# An antibody Fv against a Chelatococcus DNA transformation protein

We began with an antibody Fv modelled against a largely helical face of a DNA transformation protein from Chelatococcus.

The target: MRDADDIAELFAPFRPVGIRRMFGGLGIYAEGKMFALAVDGEVYLKTDAAFAEALGHLGSRPFAYARKDGRVVTLSYWLLPDAAYDEPDMLADLSARALSIAGARP

The starting design: VH: EVQLVESGPGLVQPSQSLSITCTVSGFPVKSRGIHWVRQSPGKGLEWLGVILRFDKTRYNAAFISRLSITKDNSKSQVFFKMNSLQPNDTAVYYCDRSRGSSSGLDYWGQGTLVTVSA VL: DVLMTQSPLSLPVSLGDQASISCRSSQTLVDYYGYNRLEWYLQKPGQSPKLLIYKASNRAYGVPDRFSGSGSGTDFTLKISRVEAEDLGVYYCFQSEVTPATFGGGTKLEIK

This is the structural model for those sequences.
């Protein structure tokens, strides 16, 4: 996933999204909330523990990066399953769940 | 009418690279996943990898170290490159279209025979 | 990798017979939506494979209704109610639920 037009097309089955540049990638927004991010050609969805487990069964993994000191930091964003790139309904369902999770913050 | 046509070198020397071009017509190549499958007498049908919508790629782990799939949407072409060929890589190579939101490879090319000399 | 095991490897028939081909997977093929990601292909001599059945039981475009697919999870069957000469060739099952996608070893349908 390389540019804002591709991201907008990918998420069209879900809804129009806002896209903002951030360090190392793009933040993907709906309803003013970041529910996904794009880094190094991969898309990641916002998760809670239950959603992360479900995505893990679909072959997903958490977004992680190494700090200069060698520590690996993981975020609560998990890889969009490959099938969702060819399955618009799956893309929409997973995105809706990610957005709901993003909106659940107190 | 949907068509996929593979164009490859026919004969390859051992340790050389293989390049095959899949030319598609009847649909925008960006709209569907394009899979690569080969068929050999010893191994039957083997799935090699896919280039999905938005240039997302996945490779069979057995081939990931030597396989690259790319595409040019404006030319309606998908490019398959595999390095370090051995005689057991002799096969008919196919490019195939994904059905999209359902499973299956609904259109196959006629295939191109690639022979790696012994 | 998911192992796809077909039986029989060769199925000799007379024209007009019913034929039944089995495919078993080493793990479930049920996807996120509850569909079985299992396809059947026919490869006639000198041709590339053609899709017959997708999602275990749905006939692809142009496939005669004498072909039917059934099964779920790990056990799948392709049936041909009345074999015709154009049905001869090699049948392959294929799973696309788990990467790498994998094919069965094939079942050759041939005249006795």
């Amino acid at each position: 996933m390389r540019d804002a037009d591709d991201i907008a097309e990918l998420f069209a089955p879900f809804r129009p999204v806002g896209i903002r540049r951030m360090f190392g990638g793009l933040g993907i927004y709906a309803e003013g909330k970041m529910f996904a991010l794009a880094v190094d050609g991969e898309v990641y969805l916002k998760t809670d523990a239950a959603f992360a487990e479900a995505l893990g069964h679909l072959g997903s993994r958490p977004f992680a990066y190494a700090r200069k000191d060698g520590r690996v930091v993981t975020l609560s964003y998990w890889l969009l399953p490959d099938a969702a790139y060819d399955e618009p309904d799956m893309l929409a369902d997973l995105s809706a769940r990610a957005l709901s999770i993003a909106g659940a913050r107190p | 009418e949907v068509q996929l046509v593979e164009s490859g070198p026919g004969l390859v020397q051992p340790s050389q690279s293989l390049s095959i071009t899949c030319t598609v017509s009847g649909f925008p190549v960006k709209s569907r996943g394009i899979h690569w499958v080969r068929q050999s007498p010893g191994k039957g049908l083997e799935w090699l990898g896919v280039i999905l919508r938005f240039d997302k790629t996945r490779y069979n782990a057995a081939f990931i170290s030597r396989l690259s799939i790319t595409k040019d949407n404006s030319k309606s072409q998908v490019f398959f490159k595999m390095n370090s060929l051995q005689p057991n890589d002799t096969a008919v190579y196919y490019c195939d279209r994904s059905r999209g939101s359902s499973s299956g490879l609904d259109y196959w090319g006629q295939g191109t025979l690639v022979t790696v000399s012994a | 990798d998911v192992l796809m095991t077909q039986s029989p490897l060769s199925l000799p028939v007379s024209l007009g017979d019913q034929a039944s081909i089995s495919c078993r997977s080493s793990q479930t093929l049920v996807d996120y939506y509850g569909y079985n990601r299992l396809e059947w292909y026919l490869q006639k001599p000198g041709q590339s494979p053609k899709l017959l059945i997708y999602k275990a039981s749905n006939r692809a475009y142009g496939v005669p209704d004498r072909f039917s697919g059934s099964g779920s999870g790990t056990d799948f069957t392709l049936k041909i109610s009345r074999v015709e000469a154009e049905d001869l060739g090699v049948y392959y099952c294929f799973q696309s639920e788990v990467t790498p996608a994998t094919f069965g070893g094939g079942t050759k349908l041939e005249i006795k």

Binder residues carry a VH or VL label, and numbering is sequential along each chain. In CDR-H2, VH F54 lay against target M1, D6, E9 and L10, and VH L52 against target D82, Y85 and D86. VH D55, K56 and R58 formed salt bridges with target R2, E42 and D82, respectively. In CDR-L1, VL Y32 rested on target L58 and L94, VL Y33 met target M90, and VL R37 paired with target E87.

All the structures and binding outcomes here were computed, and none was measured. Each variant was compared with the best design so far, which we'll call the template.

## 1. VH F54N

For VH F54N, the predicted change in binding was a decrease. The phenylalanine had covered target M1, D6, E9 and L10, and with asparagine the binder could not be placed reliably. A small polar amide probably could not replace that broad ring, so we kept the template.

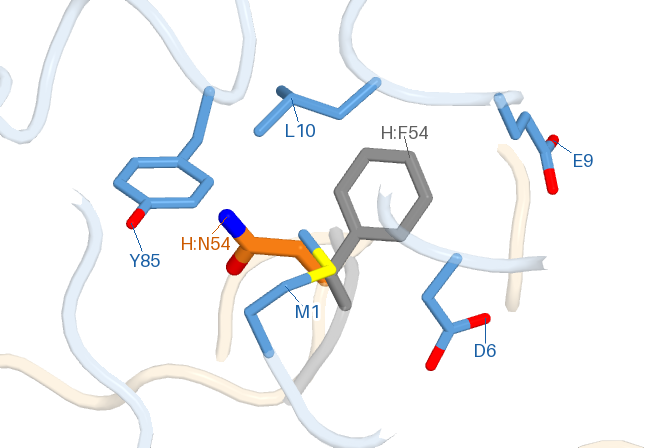
VH F54N, overlaid on the template's pose, with the old side chain gray, the new one orange, and target M1, D6, E9, L10 and Y85 blue. Only one of the repeated predictions is pictured each time, with dashes for its possible hydrogen bonds; the text goes by what most predictions agree on, which may be fewer bonds.

## 2. VL Y32K

VL Y32K appeared highly detrimental to predicted binding and was dropped. Tyrosine had leaned on target L58 and L94, two helical leucines. The variant gave no dependable structure, but a charged, flexible lysine would presumably suit that greasy patch poorly.

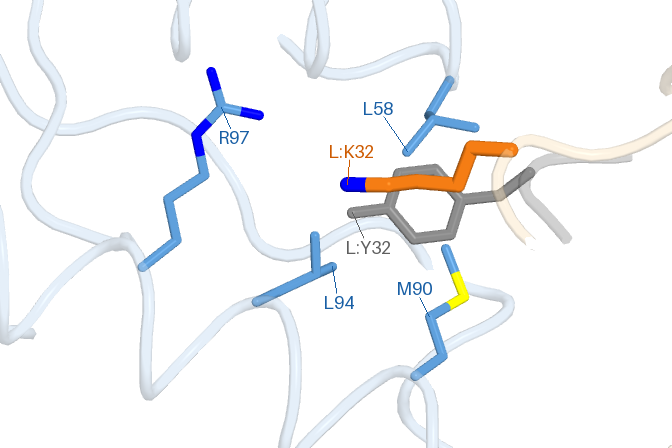
VL Y32K beside target L58, M90, L94 and R97.

## 3. VH R53E

VH R53E greatly weakened modelled binding, and the template stood. Arginine had only grazed target E9, Y85 and D86, and the variant's placement was uncertain. Notice, though, that two of those neighbours were acids, which a glutamate may have repelled.

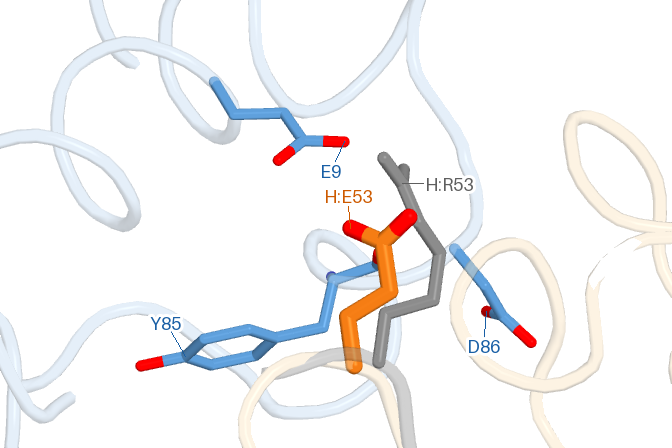
VH R53E near target E9, Y85 and D86.

## 4. VH G33S

With VH G33S, the predicted association seemed to improve. Glycine in CDR-H1 had scarcely reached target D86, whereas serine hydrogen-bonded to it. A small hydroxyl is a natural partner for a carboxylate, which plausibly explained the gain. This variant became the template.

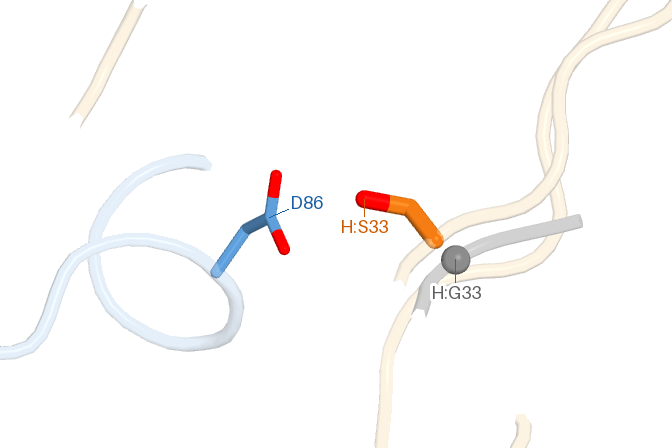
VH G33S next to target D86.

## 5. VL R37K

Applied to the template, VL R37K was roughly neutral for computed binding. Arginine had formed a salt bridge with target E87, while lysine found no lasting partner. That bridge apparently contributed little on balance. We kept arginine.

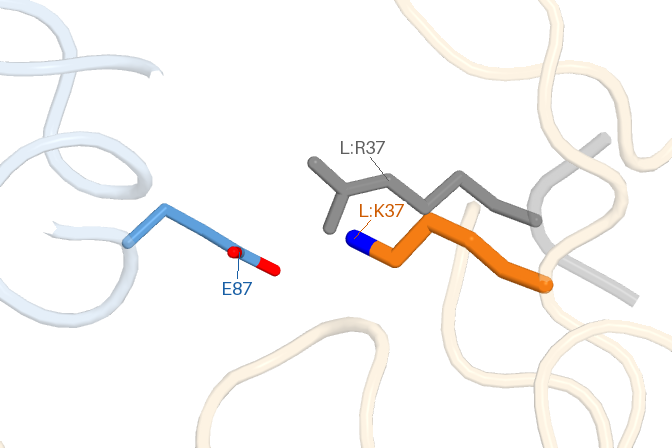
VL R37K beside target E87.

## 6. VH L52P

VH L52P was expected to lower affinity and was set aside. Leucine had rested against target D82, and the proline variant had no trustworthy pose. Proline restricts the backbone and lacks an amide hydrogen, so it may have distorted CDR-H2 as well as losing that contact.

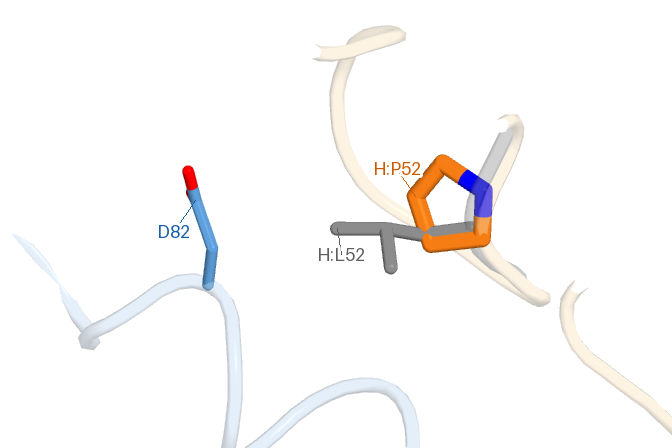
VH L52P, overlaid on the template's pose, near target D82.

## 7. VL Y33L

For VL Y33L, the predicted change in binding was essentially none. Tyrosine had hydrogen-bonded to the backbone of target D89 and M90 and lain against both, plus D93. Leucine kept only the packing against target D89 and M90, but VL Y32 gained packing and a hydrogen bond with target D93, perhaps compensating. The template was unchanged.

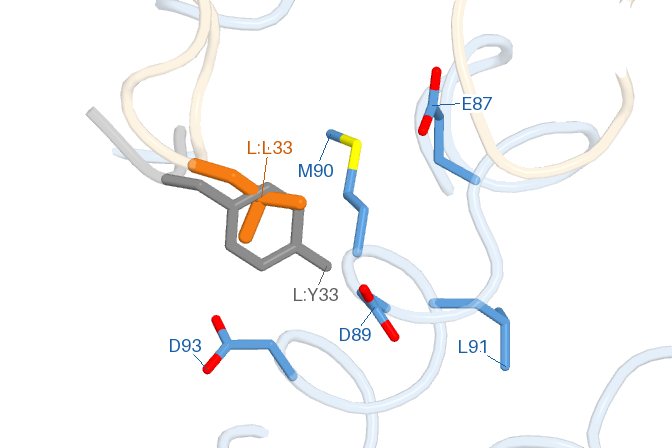
VL Y33L among target D89, M90 and D93.

## 8. VH K56Q

VH K56Q appeared severely detrimental to modelled binding, so lysine stayed. It had offered a charged tip to target E42 and packing to target Y85. The glutamine variant could not be positioned with confidence. Being neutral, with a shorter hydrocarbon stem, glutamine may have served neither role.

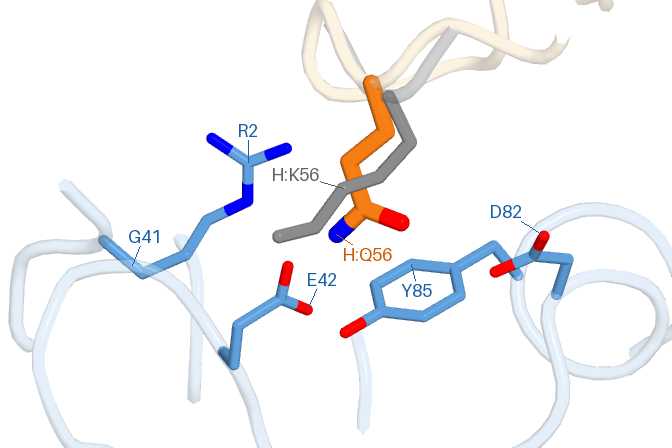
VH K56Q, overlaid on the template's pose, near target E42, D82 and Y85.

## 9. VH R58E

VH R58E sharply weakened predicted binding and was discarded. Arginine had lain against target D82 and formed a salt bridge with it. No reliable complex emerged for glutamate, but reversing the charge likely turned attraction into repulsion.

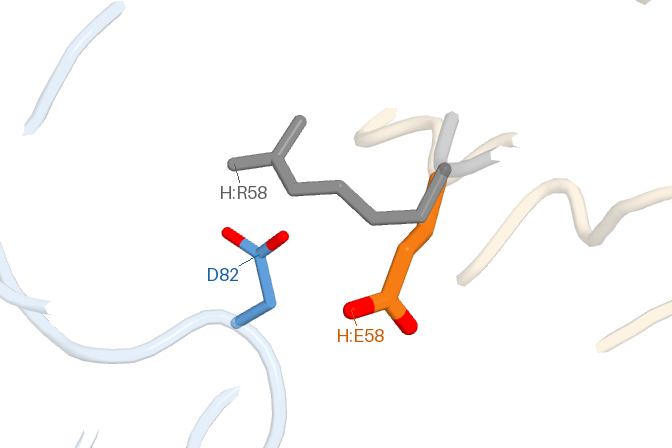
VH R58E beside target D82.

## 10. VH F54R

With VH F54R, the computed association seemed to deteriorate. Phenylalanine had contacted target D6, E9, L10 and Y85, its backbone hydrogen-bonding to target R2. Arginine left the pose unresolved despite the nearby acids. Together with the asparagine result, this suggested a need for a hydrophobic ring, and we kept it.

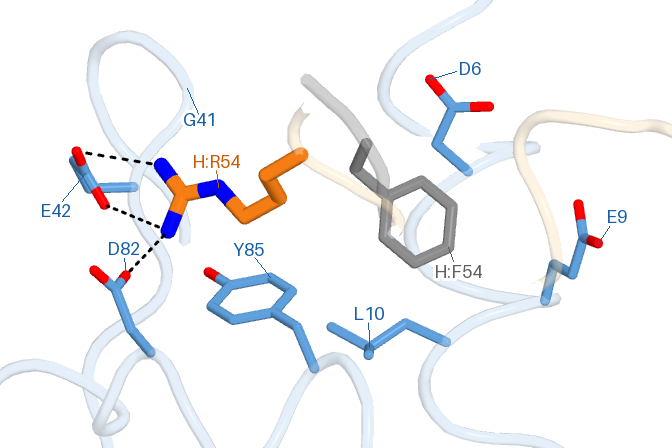
VH F54R among target D6, E9, L10 and Y85.

## 11. VH K56I

Applied to the template, VH K56I strongly favored predicted binding and was carried forward. Isoleucine still sat against target Y85, and the salt bridge with target E42 passed to VH R58. VH L52 also reached target Y85 and VL Y32 reached target A54, while VL Y33 lost its hydrogen bond to the backbone of target M90.

Why so unlike glutamine? Both removed the charge, so the likely difference was isoleucine's nonpolar bulk against the target's aromatic ring.

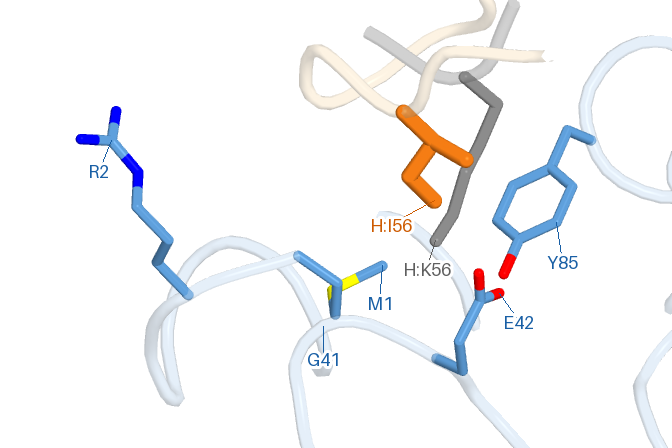
VH K56I near target M1, E42 and Y85.

## 12. VL E97Q

VL E97Q was expected to raise affinity and joined the template. In CDR-L3, glutamate had brushed target H57 and L58, and glutamine added only a faint touch on target G59. These contacts hardly explained the gain, though shedding a negative charge may have helped against an acidic target.

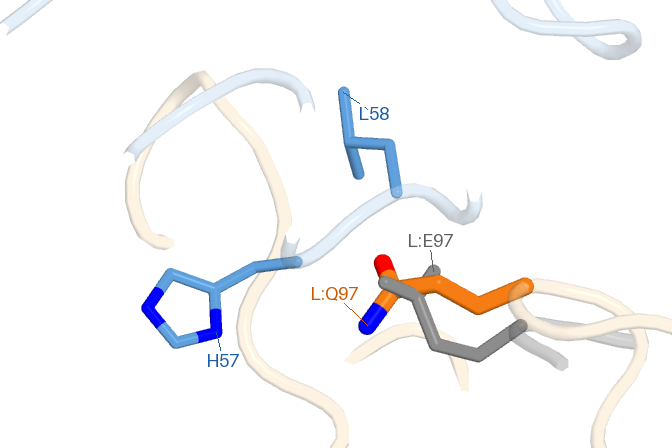
VL E97Q beside target H57 and L58.

## 13. VL V98L

For VL V98L, the predicted change in binding was an increase. Valine had made no consistent contact, whereas leucine just reached target H57, L58 and G59 at a helix end. Its extra length may have helped, although such light contact was thin evidence. We carried this replacement forward.

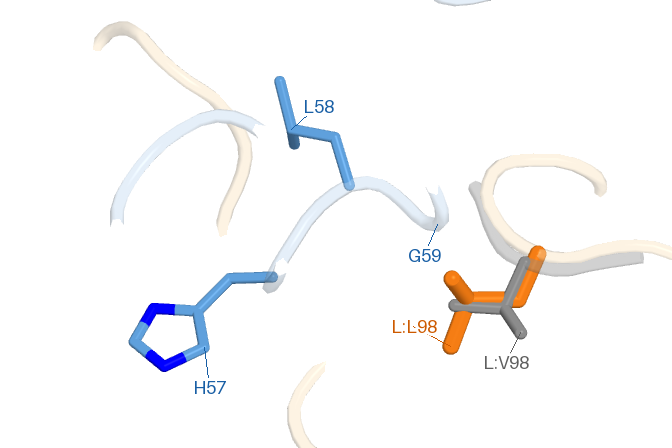
VL V98L near target H57, L58 and G59.

## 14. VH I56A

VH I56A appeared detrimental to computed binding. Isoleucine had nestled against target M1 and Y85, while alanine merely skimmed target R2, G41 and E42. A new salt bridge from VH K30 to target E9 apparently did not offset the missing bulk, and isoleucine stayed.

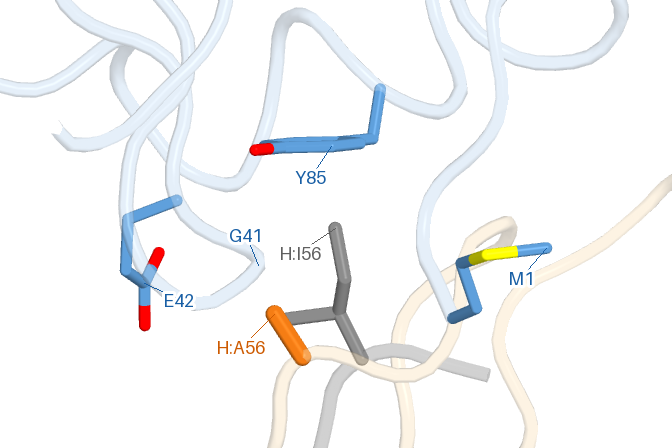
VH I56A among target M1, G41, E42 and Y85.

## 15. VH R32K

VH R32K weakened modelled binding and was not kept. Arginine had lightly touched target D86, and lysine held no stable contact. Elsewhere, VH S101 gained packing with target A83 and VH S102 gained hydrogen bonds to target E87. However, target D86 lost hydrogen bonds from VH S98 and the VH S33 backbone, and VL Y32 left target F51. Arginine may therefore have helped position the surrounding loops.

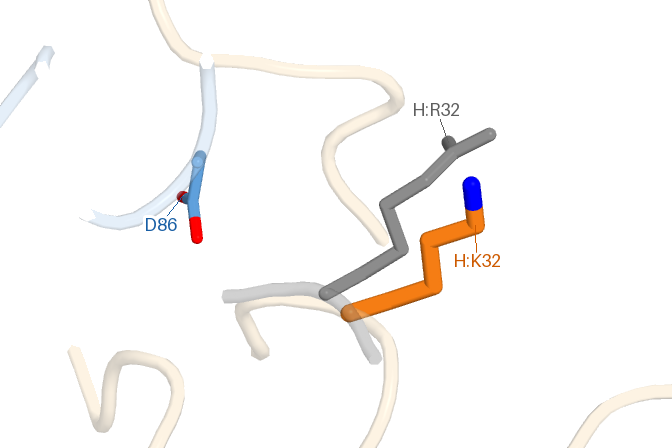
VH R32K beside target D86.

## The resulting design and what the target favored

The best design carried VH G33S/K56I and VL E97Q/V98L. It was predicted to bind far better than the start, with a confidently modelled interface.

Its sequence: VH: EVQLVESGPGLVQPSQSLSITCTVSGFPVKSRSIHWVRQSPGKGLEWLGVILRFDITRYNAAFISRLSITKDNSKSQVFFKMNSLQPNDTAVYYCDRSRGSSSGLDYWGQGTLVTVSA VL: DVLMTQSPLSLPVSLGDQASISCRSSQTLVDYYGYNRLEWYLQKPGQSPKLLIYKASNRAYGVPDRFSGSGSGTDFTLKISRVEAEDLGVYYCFQSQLTPATFGGGTKLEIK

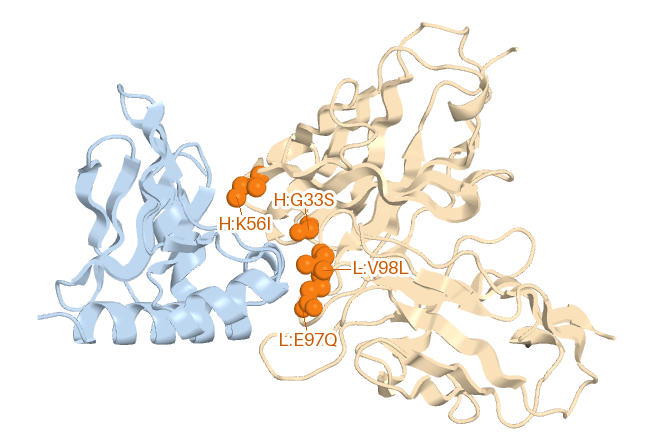
The whole final complex, with the target pale blue, the binder pale orange, and side chains that differ from the start as orange spheres.

So what should you take away? First, the predictions favored hydrophobic side chains on two patches. One took a ring at VH 54 and branched aliphatics at VH 52 and 56, around target M1, L10 and Y85. The other took tyrosine at VL 32, over target F51, A54, L58 and L94, with neutral VL Q97 and the longer VL L98 nearby.

Second, they favored partners for the target's acids: VH R53 for target E9, VH R58 for target E42 and D82, and the small hydrogen-bond donors VH S33 and S98 for target D86. Arginine was also preferred to lysine at VH 32, while VL 33 and 37 each tolerated the one replacement tried.

Finally, the predictions argued against acids at VH 53 or 58, proline at VH 52, a polar amide or a tiny side chain at VH 56, and trading the rings at VH 54 or VL 32 for polar or charged groups.